The target is a phosphocarrier protein of the HPr family from Ectothiorhodospiraceae.

Target sequence: MNCQSEEHPQPNQGPTAVASQAMDIVNTLGLHARAAGKFSALAAEFPCQIRVTRGQRTVDGKSVMGLMMLAAGCGSQILVEAEGDQAEEALAALSRLVANGFDEGPGAPSPHPGDKGDD

Starting minibinder sequence: PNEAEVEAVIQPFAKKLDAFFKKHPEYLEIFHDRAARALRRSDDIEIATERLIKAFKNPELRSILRDHLKKVKKLSEENKRAARNMLLRIFRNQ

This is the structural model for those sequences.
């Protein structure tokens, strides 16, 4: 079998084109609320449909609630699919955000003031 | 539990919250923290939802939570537990 193509096809095919990319979660807290918020907000900037899969669950990449349900922790992998206009641009932008750990430093989530209350 | 009935309650709630957080992104982290705490402190999703309503002053967010509470009250006890468990996965503290 000859797999010689060094040039990938352009991702800007017609509306039926589906592009996909596996992305590794590298930030300590994974795809928690802040990360999911950044991912969904960026995804919403693109007109294409975006789906995110982990294991057997697929969610809308533009839904912060759906993304948090994936429970994608540090070291896990998500599959991101983009279908429609600007699909490749969306994947490239989302890939950069995920690879940068959602722009989260090595620190923990913000401390919770008054954590438990009266338990 | 009937997954379709639970989804019919959770999906509109999730959609309204998504829209609210788009307009008010500053609420996402504090809402997540308060929701995780409220759900952890009670096995009763009605009580947890009432506590969340009390935790926030924003009228739109309170309205979303009150509408959700009305739908939750119509669920069977088995489906209330399933809905709570789904929301715990969504609002897990880390």
């Amino acid at each position: 079998m000859n797999c010689q193509s060094e040039e990938h096809p352009q991702p800007n095919q017609g509306p039926t084109a589906v592009a996909s990319q596996a992305m590794d979660i590298v930030n300590t807290l994974g795809l928690h609320a802040r990360a999911a918020g950044k991912f969904s907000a960026l995804a919403a900037e693109f007109p294409c449909q975006i789906r995110v899969t982990r294991g057997q669950r697929t969610v809308d990449g533009k839904s912060v609630m759906g993304l948090m349900m994936l429970a994608a922790g540090c070291g896990s992998q998500i599959l991101v699919e983009a279908e429609g206009d600007q699909a490749e641009e969306a994947l490239a932008a989302l890939s950069r955000l995920v690879a940068n750990g959602f722009d989260e430093g090595p620190g923990a989530p913000s401390p919770h003031p008054g954590d438990k209350g009266d338990d | 539990p009937n997954e379709a009935e639970v989804e019919a309650v959770i999906q509109p709630f999730a959609k309204k919250l998504d829209a609210f957080f788009k307009k008010h992104p500053e609420y996402l982290e504090i809402f997540h923290d308060r929701a995780a705490r409220a759900l952890r402190r009670s096995d009763d999703i009605e009580i947890a939802t009432e506590r969340l309503i009390k935790a926030f002053k924003n009228p739109e967010l309170r309205s979303i939570l009150r509408d959700h509470l009305k739908k939750v009250k119509k669920l069977s006890e088995e489906n209330k537990r399933a809905a709570r468990n789904m929301l715990l996965r969504i609002f897990r503290n880390q």

Every structure and binding outcome here is computed rather than measured.

The first variant carries R34K, in helix 2 of the binder, where the arginine has no steady contact with the target. Predicted affinity goes up. The lysine keeps the positive charge and finds no lasting partner either, so the contacts do not explain the gain. This variant becomes the template, the best design so far, on which further swaps are made.

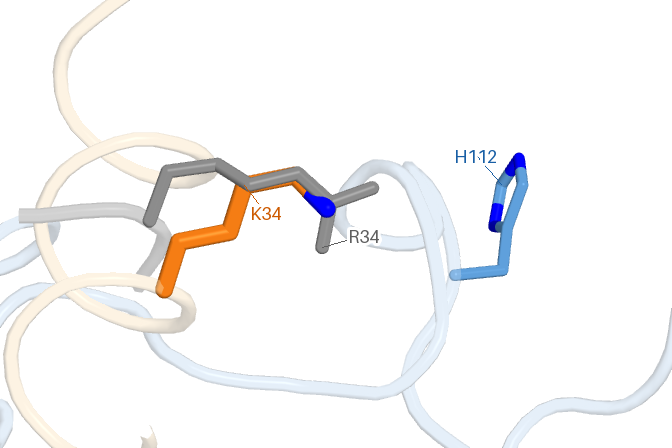
Binder swap R34K with target H112, showing the old side chain in gray, the new one in orange and the target residue in blue. Each close-up shows one of several predicted models, with close polar atoms joined by dashes; only those that persist from model to model count as bonds in the text.

E29P replaces a helix 2 glutamate that lies against the target's R34. The prediction classes this variant as strongly affinity-reducing. Proline makes no steady contact with the target. It removes a negative charge beside an arginine and lacks the backbone NH that a helix uses for hydrogen bonding, and either could account for the loss. The template keeps E29.

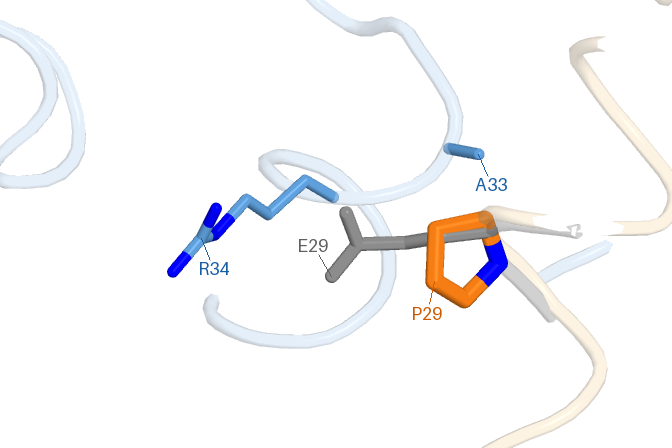
Binder swap E29P, with target A33 and R34.

In the loop near the binder's C-terminus, R92 forms a hydrogen bond to the backbone of target L29. If R92W is applied, binding is expected to go down. Tryptophan holds no steady contact, and the binder shifts on the target. A bulky, uncharged ring may be a poor substitute for a flexible, positive side chain here. R92 stays.

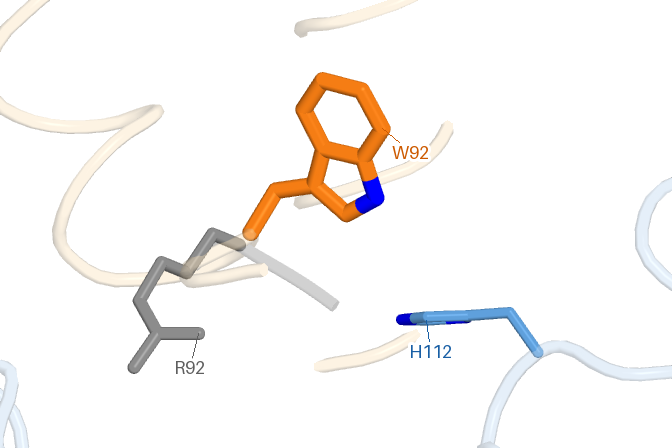
Binder swap R92W, with target H112 and the old binder laid onto the new pose.

Next door, N93E alters a loop asparagine that has no regular partner on the target. The binder's modelled grip is kept about as it was. Glutamate finds no partner either, which suggests that the added charge has little to act on. The swap is not carried forward.

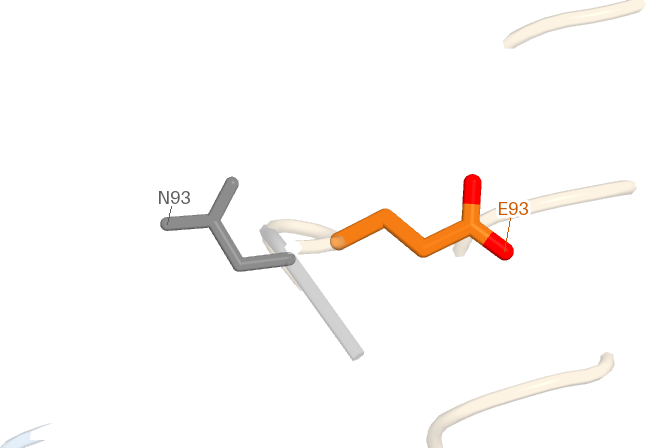
Binder swap N93E, with the old binder laid onto the new pose and no target residue near enough to draw.

Consider L28V, at a helix 2 leucine that rests against target A33 and V64. It is predicted to worsen binding greatly. Valine still reaches A33 but no longer V64, and binder F21 loses its contact with V64 too. Both side chains are hydrophobic, but valine is a carbon shorter, and the leucine's reach probably holds this small cluster together. The template keeps L28.

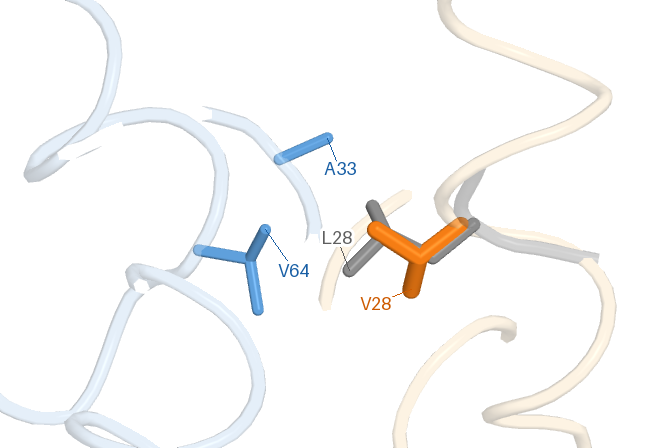
Binder swap L28V, with target A33 and V64 and the old binder laid onto the new pose.

F91W changes a phenylalanine in binder helix 5 that sits against target M65 and M68. Predicted affinity for this variant goes down. Tryptophan touches M65 but not M68, the binder moves, and its F21 comes away from target V64 and M65. The larger ring seems not to fit between the methionines without disturbing packing elsewhere. F91 is retained.

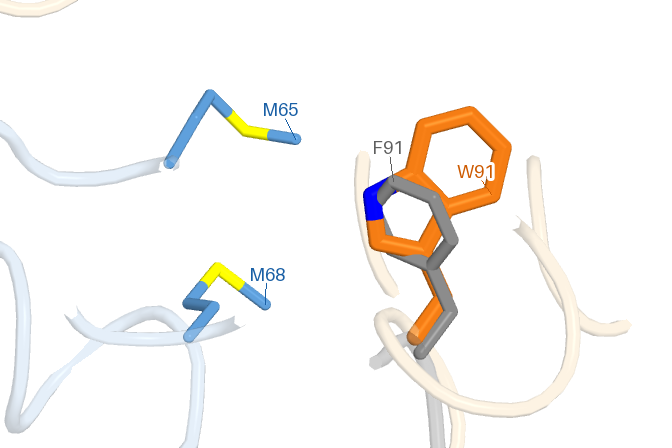
Binder swap F91W, with target M65 and M68.

In binder helix 1, Q11V replaces a glutamine that only grazes target R57 and M69. The computed classification is affinity-reducing, by a wide margin. Valine keeps just a faint contact with M69. So small a change in contacts hardly explains so large a drop, though valine's branching close to the backbone generally suits a helix less well than glutamine does. The template is unchanged.

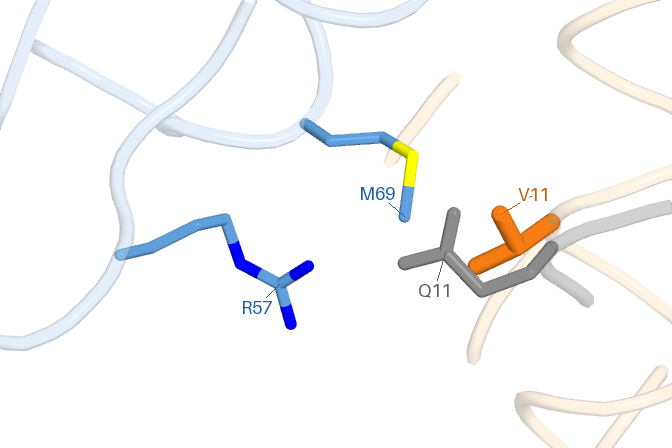
Binder swap Q11V, with target R57 and M69.

Binder I90, in helix 5, packs against target M68 and M69. With I90T applied, binding is predicted to go up. Threonine touches the same methionines, so the contacts alone give no reason. It is branched like isoleucine but smaller and more polar, and it may simply sit more comfortably in the space. The template now carries R34K+I90T.

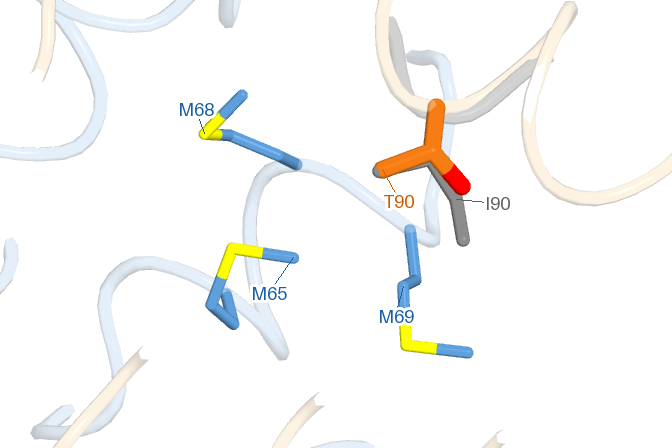
Binder swap I90T, with target M65, M68 and M69 and the old binder laid onto the new pose.

The binder is next altered by F91I, at the phenylalanine that meets target M65 and M68. Its predicted grip is loosened sharply. The variant cannot be placed reliably on the target, so there are no new contacts to read. Aromatic rings pack well against methionine, and together with the tryptophan result this suggests that the site prefers a flat ring of phenylalanine's size. F91 stays.

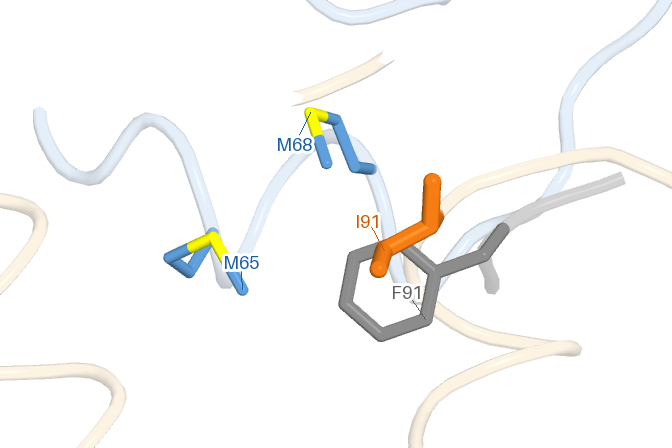
Binder swap F91I, with target M65 and M68.

Take M86E, at a helix 5 methionine that brushes target R57 and M69. It tends to leave predicted binding alone. The glutamate does form a salt bridge with R57, but the cost of drawing charged groups away from water may cancel the attraction. A new contact need not mean a better design, and the template keeps M86.

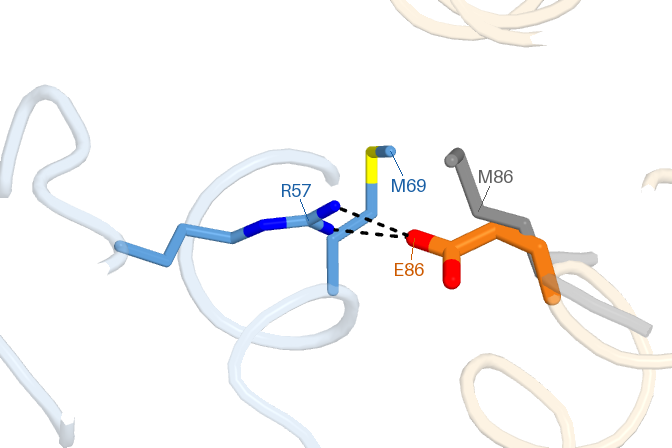
Binder swap M86E, with target R57 and M69.

D18H replaces a helix 1 aspartate that hydrogen-bonds to target S63 and to the backbone of V64 and M65, while also packing against S63 and M65. Predicted affinity falls steeply, and no dependable binding pose emerges. Target V64 and M65 begin a helix, where backbone NH groups are free and a small, negative acceptor is a natural partner. Histidine, larger and without that charge, probably cannot cap the helix in the same way. D18 remains.

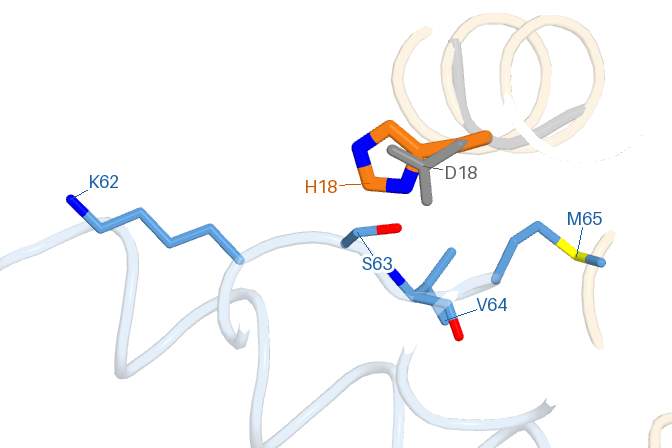
Binder swap D18H, with target K62, S63, V64 and M65 and the variant laid onto the earlier design's pose.

L28D returns to the binder leucine that covers target A33 and V64. In the prediction, this variant is severely affinity-reducing. Its position on the target is too uncertain to assign contacts. Aspartate would put a short, charged side chain against nonpolar residues, and like valine it presumably lacks the hydrophobic reach of leucine. The swap is dropped.

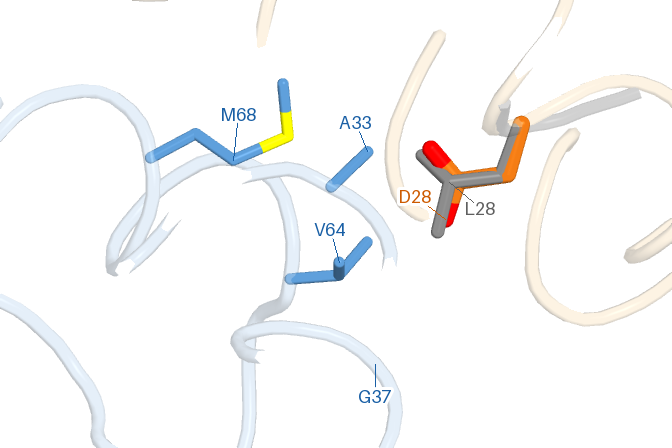
Binder swap L28D, with target A33, G37, V64 and M68 and the variant laid onto the earlier design's pose.

One turn along helix 2, binder H32 presses on target A33 and M68. If H32S is applied, modelled binding goes up. Serine only skims those same residues, so the gain comes with less contact. One reading is that histidine crowds this spot and a smaller side chain lets the surrounding interface settle. The template becomes H32S+R34K+I90T.

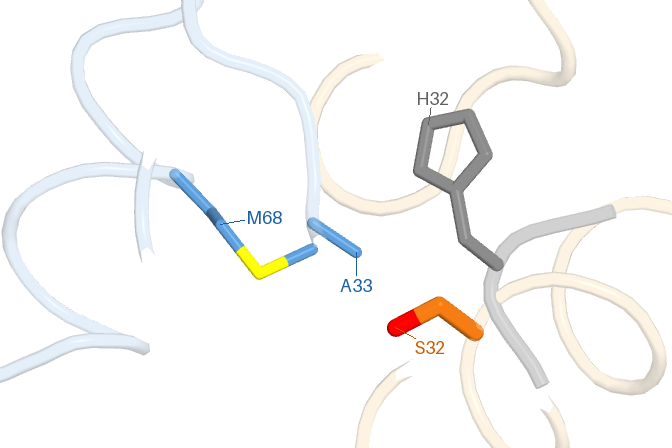
Binder swap H32S, with target A33 and M68.

R92K alters the binder's loop arginine, which in this template lightly touches target L29, A71, A72 and G73. The computed grip is much as it was. Lysine has no steady contact, and binder N93 takes over from Q94 in packing against target L29. The tail appears able to rearrange around a flexible, positive residue, so the earlier loss with tryptophan may owe more to bulk or charge than to a particular arginine contact. The template keeps R92.

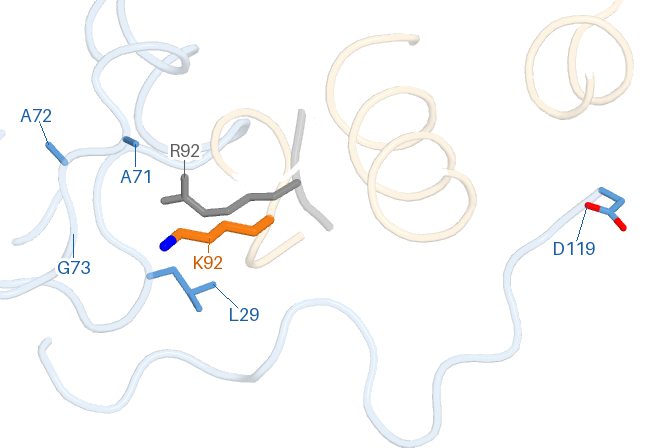
Binder swap R92K, with target L29, A71, A72, G73 and D119.

Consider A14M, at a helix 1 alanine that lies against target M65. It leaves expected binding about level. Methionine reaches both M65 and M69, and binder M86 now packs against M69 as well, while binder Q94 loses target L29. There seems to be room for a longer side chain, but the extra packing may be offset by the lost contact or by the cost of holding a flexible chain still. A14 is kept.

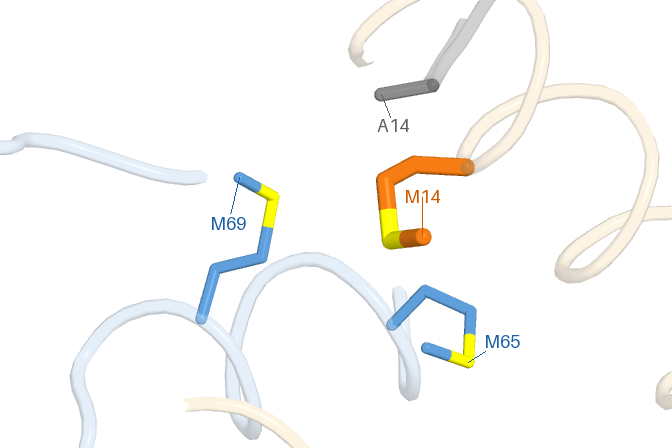
Binder swap A14M, with target M65 and M69.

S32A removes the hydroxyl from the binder serine that skims target A33 and M68. Predicted affinity stays about the same. Alanine touches both just as lightly, and binder Q94 again parts from target L29. This suggests that serine's advantage over histidine lies in its small size and not in its hydroxyl. The template keeps S32.

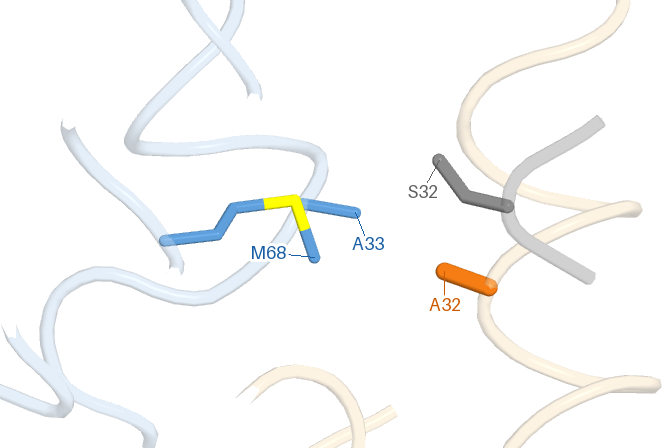
Binder swap S32A, with target A33 and M68.

The best design of the series is H32S+R34K+I90T. It ranks far above the start in predicted binding, and its interface is modelled with confidence.

Final sequence: PNEAEVEAVIQPFAKKLDAFFKKHPEYLEIFSDKAARALRRSDDIEIATERLIKAFKNPELRSILRDHLKKVKKLSEENKRAARNMLLRTFRNQ

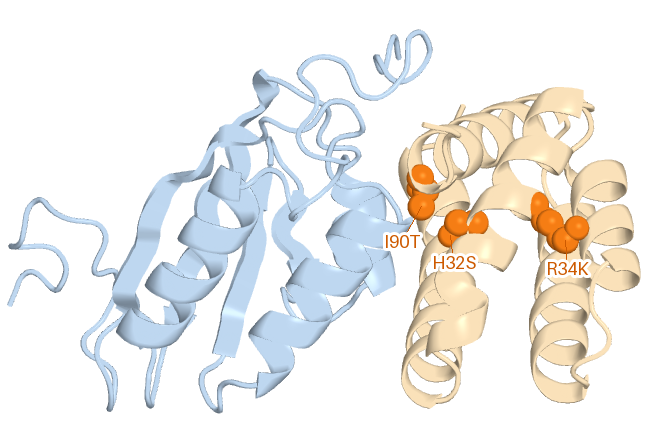
The whole final complex, with the target in pale blue, the binder in pale orange and the side chains that differ from the start as orange spheres.

Against this target, the predictions favor a binder that pairs a polar anchor with closely fitted hydrophobic packing. The anchor is binder D18, a small acidic residue bonded to target S63 and the backbone of V64 and M65. Around it, binder A14, L17 and F21 cover target M65, with F21 also reaching V64. Binder position 28 does best with leucine's nonpolar reach across target A33 and V64, and position 91 with a phenylalanine ring against target M65 and M68. Binder glutamates meet the target's arginines, E29 pairing with R34 and E7 with R57, although E7, like L17 and F21, is not tested by any swap.

The predictions also favor modest size beside target M68: serine or alanine over histidine at binder position 32, and threonine over isoleucine at 90. They prefer lysine to arginine at binder position 34 and glutamine to valine at 11, for reasons the contacts leave open. Added packing from position 14, a salt bridge from 86 and a negative charge at 93 bring no clear predicted benefit. The choices to avoid in the binder are histidine at 18, a shorter or charged residue at 28, proline at 29, a larger ring or a branched aliphatic chain at 91, and tryptophan at 92.